# A nanobody against ribosomal protein eL20

The target was large ribosomal subunit protein eL20 from Methanococcus maripaludis.

Target sequence: MAKIVRIKGEIVGKDEPMVFTKEYNVLKENDALETMYSEIGSKHAVKRANIKVVEISEISVEEIQSPILKKTLEMN

Starting nanobody, numbered sequentially along the chain: EVQLVESGGGLVQPGGSLRLSCAASGFTIRNVAMSWVRQAPGKGLEWIGVIWVGGETDYNPSLKSLVTISRDNSKNTLYLQMNSLRAEDTATYYCARGKAYGGGNPLEGIDIWGQGTTVTVSS

Here is the predicted structure of the unmutated complex.
Amino acid sequence: MAKIVRIKGEIVGKDEPMVFTKEYNVLKENDALETMYSEIGSKHAVKRANIKVVEISEISVEEIQSPILKKTLEMN
Amino acid sequence: EVQLVESGGGLVQPGGSLRLSCAASGFTIRNVAMSWVRQAPGKGLEWIGVIWVGGETDYNPSLKSLVTISRDNSKNTLYLQMNSLRAEDTATYYCARGKAYGGGNPLEGIDIWGQGTTVTVSS
């Protein structure tokens, strides 16, 4: 069964820390983590070791904050 | 109800070791960053370290050689191992949910605090 996984994280390094929140519609929690690592690593040119996960949770559709994910789920 | 309950504090001789425990209830510690913080008498709060969701740890550089943070996800329990204790390590030690890491106010990411357990290092 698909679930909505929210990941709150932080990119660490020499510069000031950058925080992010990502929400994914996935079958397994690990799929969300792998997608997050790939997306954040590619977009910000950072190594996986510099991406720290602060919180991971399963959320309801009503709790979704990502506008793109809300729109994607509504179109279905 | 979300709770953090520390235990394992007490009197210890200089040079001694002590392991503190923090039992969590109302949430799963594996899913959130967890921190240890301490407060010496009459002093401000001092960050000790953090364990991230993935199990990696980061420590206050001044304490890194003396402390180890670990967790047992099956017992929902966080641990702080302290070695080579000195009189200046006398403090109340708090388990906290959230991160206490980085610049600015390092404690700003903490949303739940335990009641603390007191460690006294004295001969």

Nothing was measured in a laboratory; all structures and effects on binding were computed predictions.

## Round 1

The first mutation put tryptophan in place of Tyr101, a residue in the binder's CDR3 loop that grazed target Val12. Predicted binding was essentially unchanged, and the starting design remained the running best. The larger ring packed against Val12, and binder Val53 reached target Ile56, but this extra contact apparently added little.

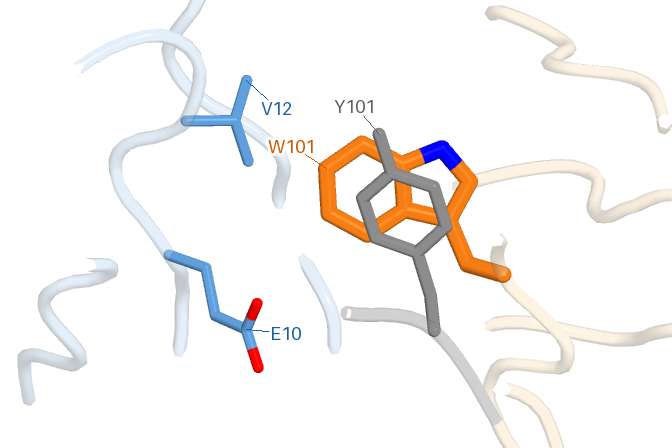
Tryptophan (orange) in place of Tyr101 (gray), with target Glu10 and Val12 (blue). The close-ups each come from a single predicted structure, whose polar contacts are dashed; the discussion ignores those that don't recur across predictions.

## Round 2

The binder received tyrosine in place of Ala33 and valine in place of Lys99. Ala33, in CDR1, had rested on target Val54, their backbones hydrogen-bonded, while Lys99, in CDR3, had formed a salt bridge with target Glu10.

The predicted loss was large, and both mutations were dropped. The model could no longer place the binder reliably. A bulky ring may have obstructed the backbone pairing, although the removal of a positive charge could also have contributed.

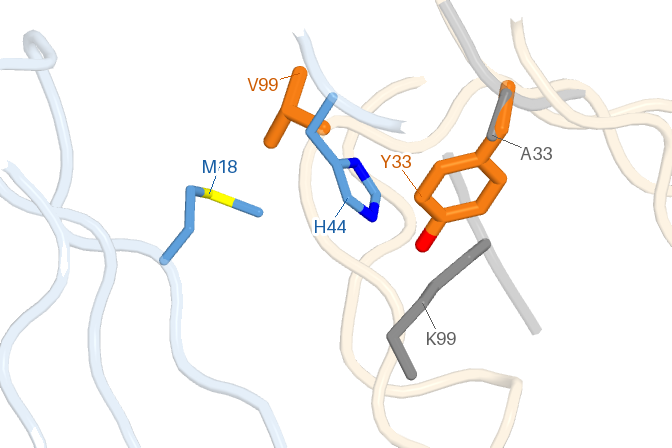
Tyrosine in place of Ala33 and valine in place of Lys99, with target Met18 and His44 and the earlier binder overlaid on the new pose.

## Round 3

Methionine was tried in place of Ile110, a CDR3 residue with no lasting target contact. Predicted binding held level, and the starting design was retained. Small shifts occurred elsewhere, including a new hydrogen bond from the backbone of binder Gly102 to target Glu10, but the methionine itself did not engage the target.

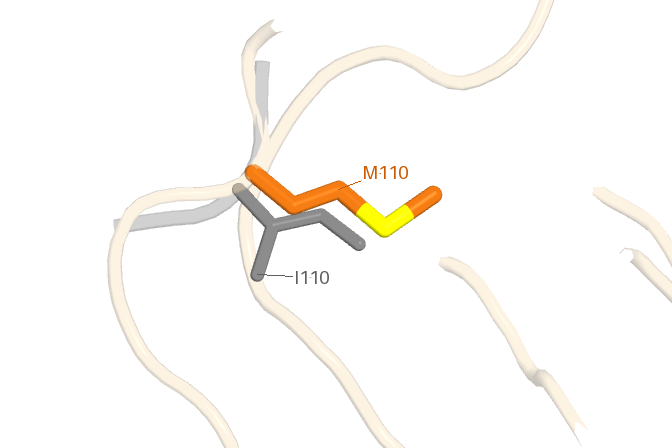
Methionine in place of Ile110, with no target residue near enough to be drawn.

## Round 4

Valine went in place of both Gly54 in CDR2 and Ala100 in CDR3. Neither original residue had touched the target consistently. Predicted binding was stronger, and this design became the running best.

Binder Val54 packed against Leu33 on a target helix, and binder Val53 gained contact with target Ile56, whereas Val100 found no steady partner. Burying the leucine's nonpolar surface was a plausible benefit, but the mutations were not tested separately.

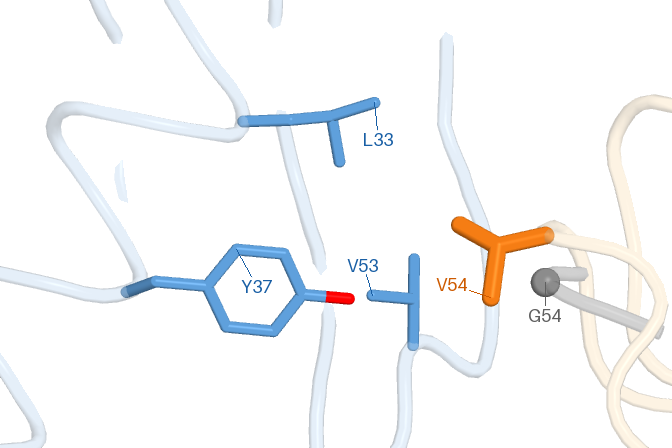
Valine in place of Gly54, with target Leu33, Tyr37 and Val53.

## Round 5

This round combined tryptophan in place of Ala33 with glutamine in place of Asp58. The alanine had paired with the backbone of target Val54, and the aspartate, in CDR2, had formed a salt bridge with target Lys52.

By the model, the variant was far less likely to bind, and it was discarded. No dependable pose emerged. Crowding at position 33 would fit both this result and round 2, though a salt bridge had again been removed alongside it.

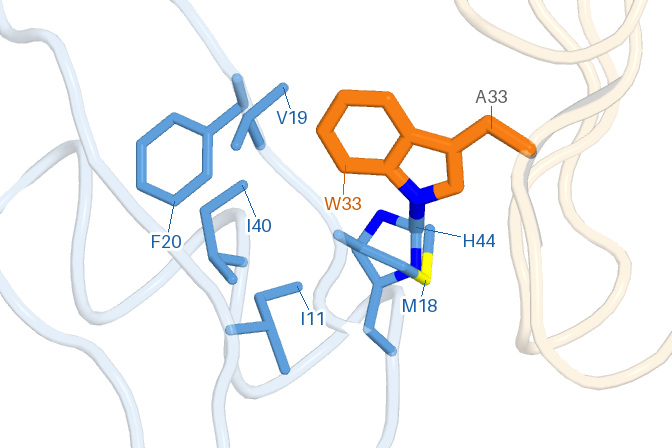
Tryptophan in place of Ala33, with target Ile11, Met18, Val19, Phe20, Ile40 and His44 and the earlier binder overlaid on the new pose.

## Round 6

CDR1 took asparagine in place of Arg30, the salt-bridge partner of target Glu29, and aspartate in place of Ala33, which lay against target Val54. A large predicted loss followed, and neither was kept.

The binder's placement became uncertain. Aspartate is not especially bulky, but burying its charge against a valine would probably be costly. The missing arginine could have added to the penalty.

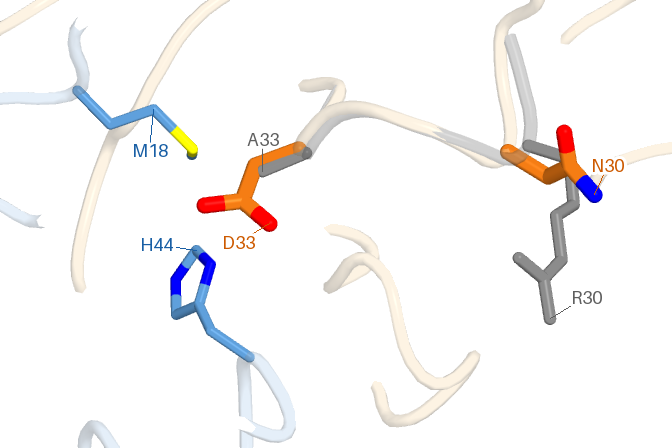
Asparagine in place of Arg30 and aspartate in place of Ala33, with target Met18 and His44 and the earlier binder overlaid on the new pose.

## Round 7

Histidine was introduced in place of Arg30, and glutamine in place of Glu56 in CDR2. The old residues had formed salt bridges with target Glu29 and Lys52, respectively. Predicted binding was weaker, so the running best stood.

His30 made no persistent contact. Gln56 lay against Lys52 and hydrogen-bonded to the backbone of target Ala49, but these contacts apparently did not make up for the lost charge pairing.

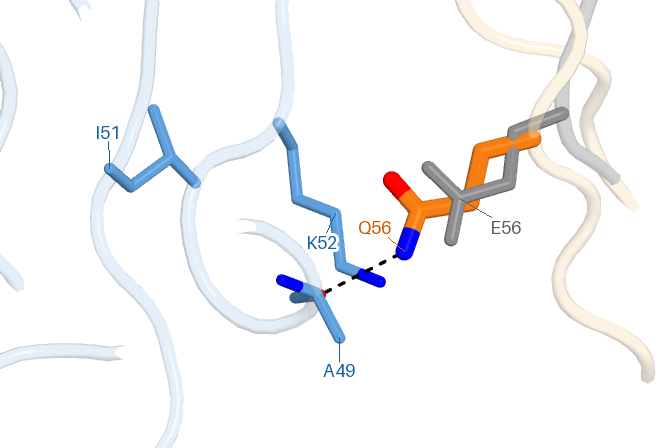
Glutamine in place of Glu56, with target Ala49, Ile51 and Lys52.

## Round 8

The sole mutation was lysine in place of Gly98, a CDR3 residue without a steady partner on the target. It brought a predicted gain and was carried forward.

Lys98 formed a salt bridge with target Glu10 and packed against target Val54. Binder Val100 also reached that valine, and the backbone of Tyr101 hydrogen-bonded to Glu10. Lysine's nonpolar stem and charged tip probably suited this mixed surface, and some benefit may have come from reseating the loop.

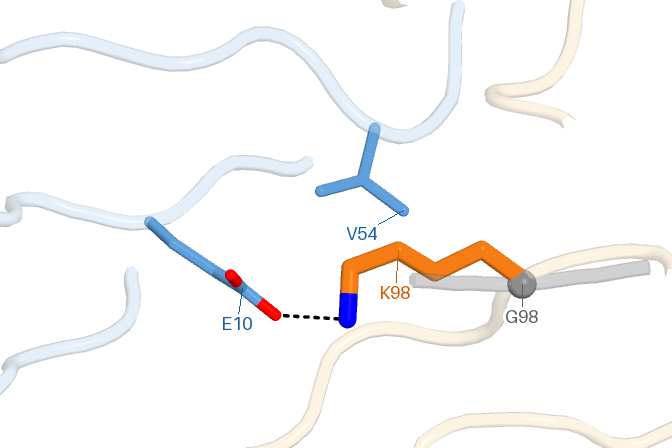
Lysine in place of Gly98, with target Glu10 and Val54.

## Round 9

Isoleucine in place of Ala33 was paired with glutamate in place of Val100. Both old residues had touched target Val54, and Val100 had also lain against target Lys8 and Val19. Predicted binding was much weaker, and the pair was rejected.

The model gave no trustworthy arrangement of the complex. Branched isoleucine may have been too wide for the backbone pairing, or glutamate may have been repelled by target Glu10.

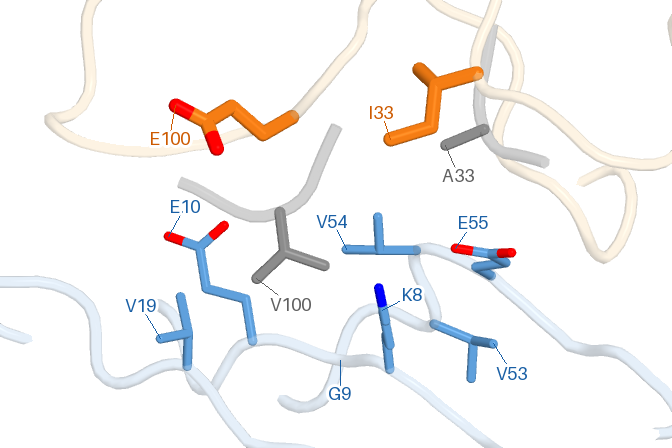
Isoleucine in place of Ala33 and glutamate in place of Val100, with target Lys8, Gly9, Glu10, Val19, Val53, Val54 and Glu55.

## Round 10

Glycine went in place of binder Val54, which had covered target Leu33, and proline in place of Val100, which had touched target Lys8, Val19 and Val54. The result was a predicted loss, and both valines stayed.

Gly54 let go of Leu33, while Pro100 kept the old contacts except that with Val19. Binder Val53 and Lys98 also lost their packing against target Val54. Reduced nonpolar contact was a likely cause, though it could not be assigned to either mutation alone.

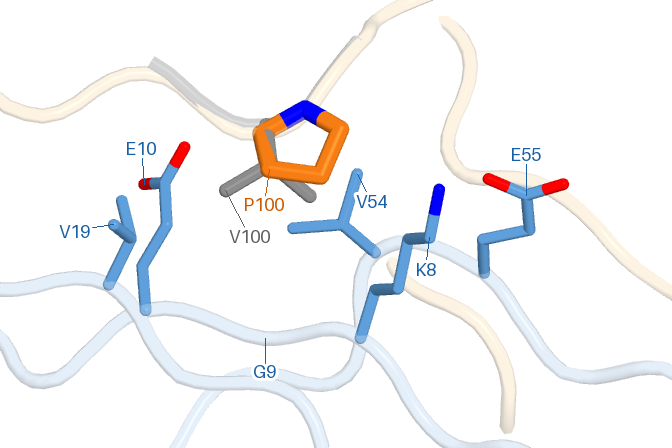
Proline in place of Val100, with target Lys8, Gly9, Glu10, Val19, Val54 and Glu55.

## Round 11

The binder was given tryptophan in place of Ala33, the backbone partner of target Val54, and arginine in place of Val100, which sat against target Lys8, Val19 and Val54. The model rated it far less likely to bind, and it was set aside.

Its pose was unresolved. Bulk at position 33 was again a suspect, although arginine might also have fitted poorly beside the positive Lys8.

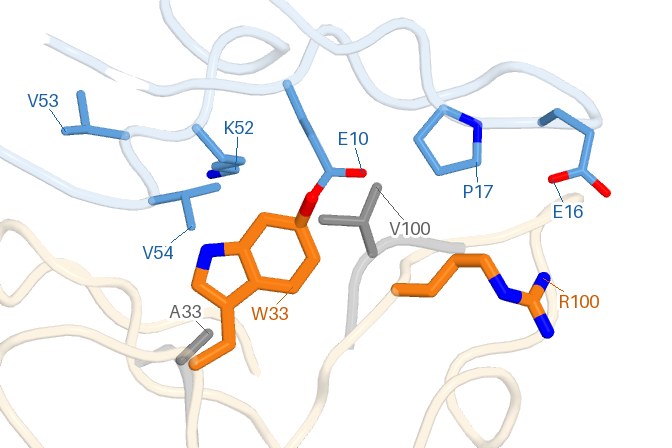
Tryptophan in place of Ala33 and arginine in place of Val100, with target Glu10, Glu16, Pro17, Lys52, Val53 and Val54 and the earlier binder overlaid on the new pose.

## Round 12

CDR2 received glutamate in place of Trp52 and tyrosine in place of Val54. The tryptophan had covered target Lys52 and Val54, and the binder's valine had met target Leu33. This produced a large predicted loss, leaving the running best unchanged.

No reliable binding geometry was found. Glutamate may have stripped away useful nonpolar surface, or tyrosine may have overfilled the space beside the target helix.

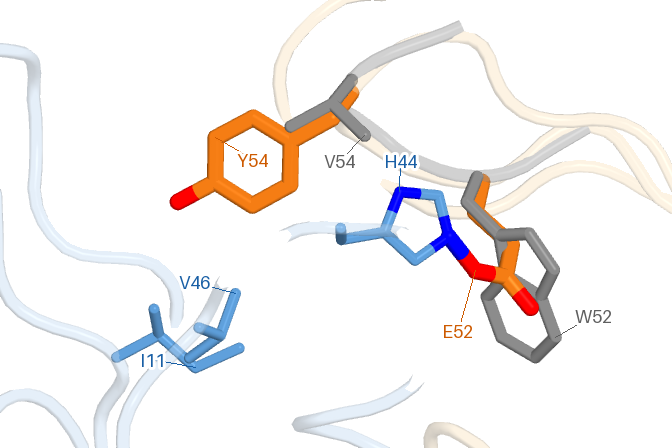
Glutamate in place of Trp52 and tyrosine in place of binder Val54, with target Ile11, His44 and Val46 and the earlier binder overlaid on the new pose.

## Round 13

In CDR3, glycine went in place of Lys98 and proline in place of Val100. The lysine had engaged target Glu10 and Val54, and the valine target Lys8, Val19 and Val54. Predicted binding weakened, and the variant was dropped.

Neither new residue held the target, and Tyr101 lost its backbone hydrogen bond to Glu10, although binder Lys99 formed a salt bridge there. Glycine's flexibility and proline's restricted backbone may together have unseated this stretch of the loop.

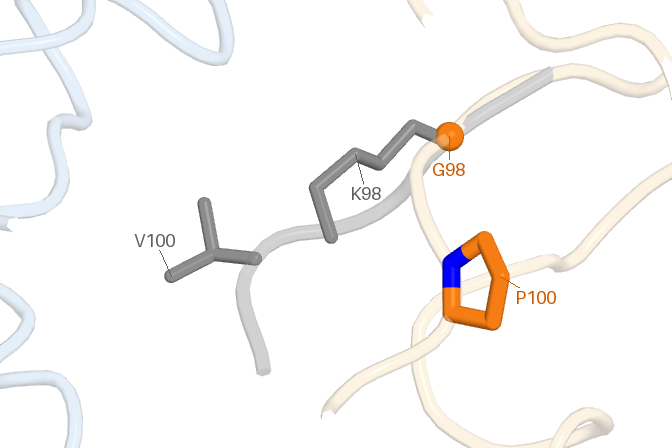
Glycine in place of Lys98 and proline in place of Val100, with the earlier binder overlaid on the new pose and no target residue near enough to be drawn.

## Round 14

Tyrosine in place of Trp52 came with arginine in place of Gly104. The tryptophan had rested on target Lys52 and Val54, while the glycine, in CDR3, had only brushed target Pro17. A predicted gain made this the running best.

Tyr52 kept the old contacts and added target Val53, and binder Glu56 now packed against Lys52. Arg104 lay on Pro17 and hydrogen-bonded to the backbone of target Asp15. A closer fit on the strand, a new hold on the target loop, or both could have been responsible.

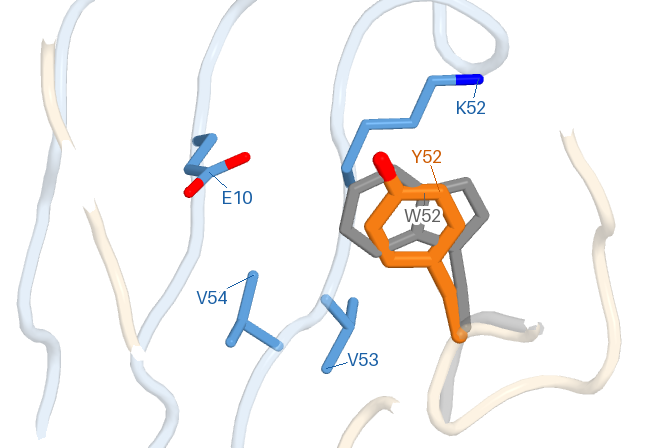
Tyrosine in place of Trp52, with target Glu10, Lys52, Val53 and Val54.

## Round 15

The mutations were asparagine in place of Glu56, which had formed a salt bridge with target Lys52, and glycine in place of Tyr101, whose backbone had bonded to target Glu10. There was no clear predicted gain or loss, and neither was adopted.

Asn56 scarcely reached Lys52, while Gly101 preserved the backbone bond. Binder Lys98 lost its contacts, but Lys99 paired with target Glu55 and Val100 met Glu10, perhaps in compensation.

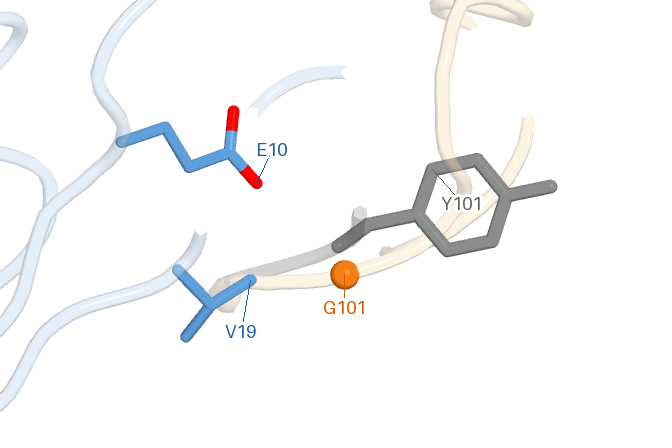
Glycine in place of Tyr101, with target Glu10 and Val19.

## Round 16

Glycine in place of Tyr101, the backbone partner of target Glu10, was then tried alone. Predicted binding stayed about the same, and the running best was retained.

The backbone bond survived, suggesting that it did not need the ring. Binder Lys98 lost its salt bridge, while Val100 touched Glu10 and Arg104 paired with target Glu16. Comparison with round 15 implied that asparagine at position 56 had also mattered little.

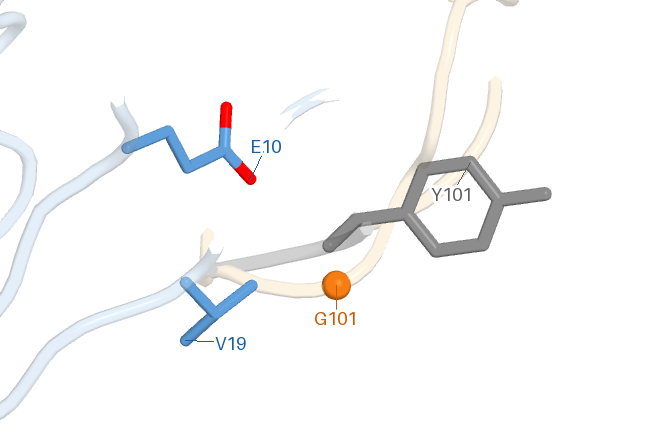
Glycine in place of Tyr101, shown with target Glu10 and Val19.

## Round 17

Tryptophan went in place of Tyr52, which had spanned target Lys52, Val53 and Val54, and isoleucine in place of Lys98, which had engaged target Glu10 and Val54. Predicted binding was far weaker, and both were discarded.

Trp52 missed target Val53. Ile98 still touched target Val54 but could not form the salt bridge, and the contacts of binder Val100 with target Gly9 and of Tyr101 with Glu10 disappeared. Since earlier designs had accommodated Trp52, a branched, uncharged residue at 98 may have disturbed CDR3, though its effect was not isolated.

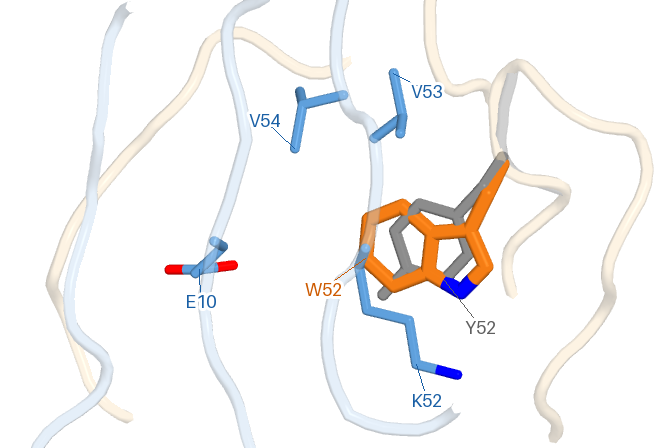
Tryptophan in place of Tyr52, with target Glu10, Lys52, Val53 and Val54.

## Round 18

This round put valine in place of Tyr52 and methionine in place of Val100. The former residues had packed against target Lys52 through Val54 and against target Lys8, Gly9, Val19 and Val54, respectively. By the model, the variant was about as likely to bind, and it was not carried forward.

Val52 only skimmed target Val53, Met100 lightly touched target Glu10 and Val54, and Lys98 lost its contacts. Binder Val32 and Lys99 engaged target Glu55, and Tyr101 packed against Glu10, but the contacts did not readily explain why so much lost packing was tolerated.

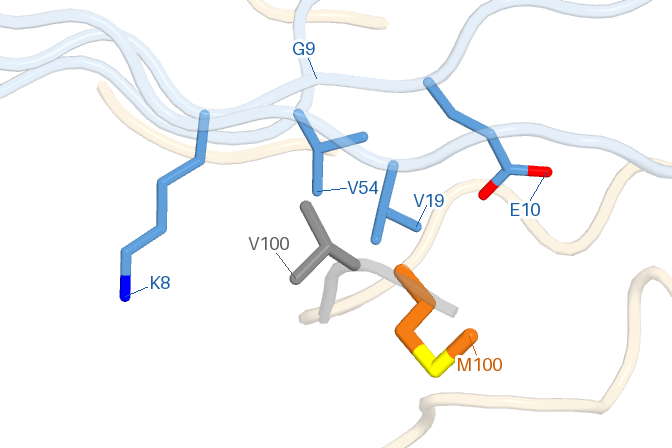
Methionine in place of Val100, with target Lys8, Gly9, Glu10, Val19 and Val54.

## Round 19

Tyrosine was tried in place of Arg104, which had lain on target Pro17 and hydrogen-bonded to the backbone of target Asp15. The outcome was a predicted loss, so arginine stayed.

Tyr104 made the same contacts, which therefore did not explain the difference. Arginine's positive charge may have better suited a target loop carrying Asp15 and Glu16.

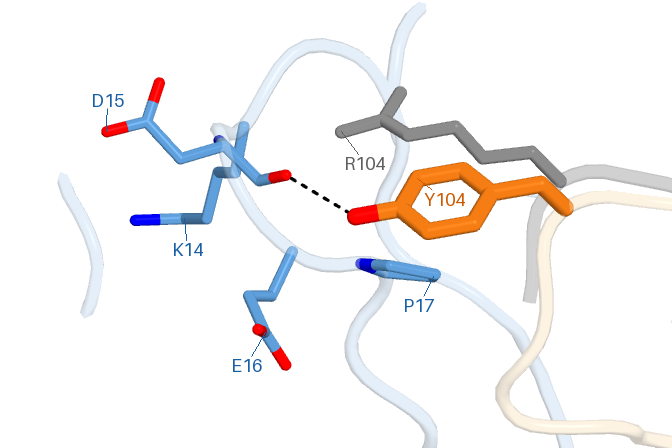
Tyrosine in place of Arg104, with target Lys14, Asp15, Glu16 and Pro17.

## The overall best and what the predictions favored

The best design came from round 14, with predicted binding far stronger than at the start. It carried tyrosine in place of Trp52, valine in place of both Gly54 and Ala100, lysine in place of Gly98 and arginine in place of Gly104.

Final sequence: EVQLVESGGGLVQPGGSLRLSCAASGFTIRNVAMSWVRQAPGKGLEWIGVIYVVGETDYNPSLKSLVTISRDNSKNTLYLQMNSLRAEDTATYYCARKKVYGGRNPLEGIDIWGQGTTVTVSS

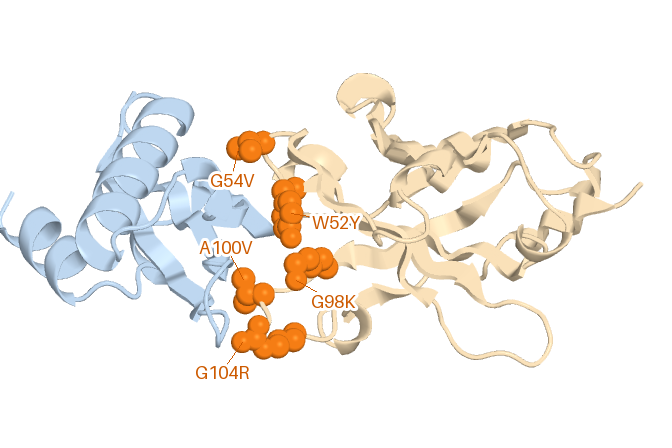
The final complex, with the target pale blue, the binder pale orange and the side chains that differ from the start as orange spheres.

The predictions favored a binder that paired its backbone with a target strand, through binder Asn31, Ala33 and Val53 opposite target Ile56, Val54 and Val53, respectively. Around this core, the preferred design offered compact nonpolar side chains: valine at 54 for target Leu33, and valine at 100 for the surface around target Val19. Tyr52 lay along the strand, although valine there was tolerated together with methionine at 100.

Charge complementarity was also favored. Single mutations supported lysine at 98, near target Glu10, and arginine at 104, beside the target's acidic loop, though the Lys98 salt bridge itself could lapse without a clear predicted loss. Binder Arg30 faced target Glu29, and Glu56 and Asp58 faced target Lys52. The side chains tried at 101 and 110 made little difference.

The predictions argued against removing the charges at 30 and 56 together, and against the combinations that put proline or a charge at 100, glutamate at 52 with tyrosine at 54, or tryptophan at 52 with isoleucine at 98. Most consistently, they favored keeping position 33 small. Every replacement of Ala33 came with a second mutation, but all gave large predicted losses, suggesting that little more than a methyl group fitted where the two backbones met.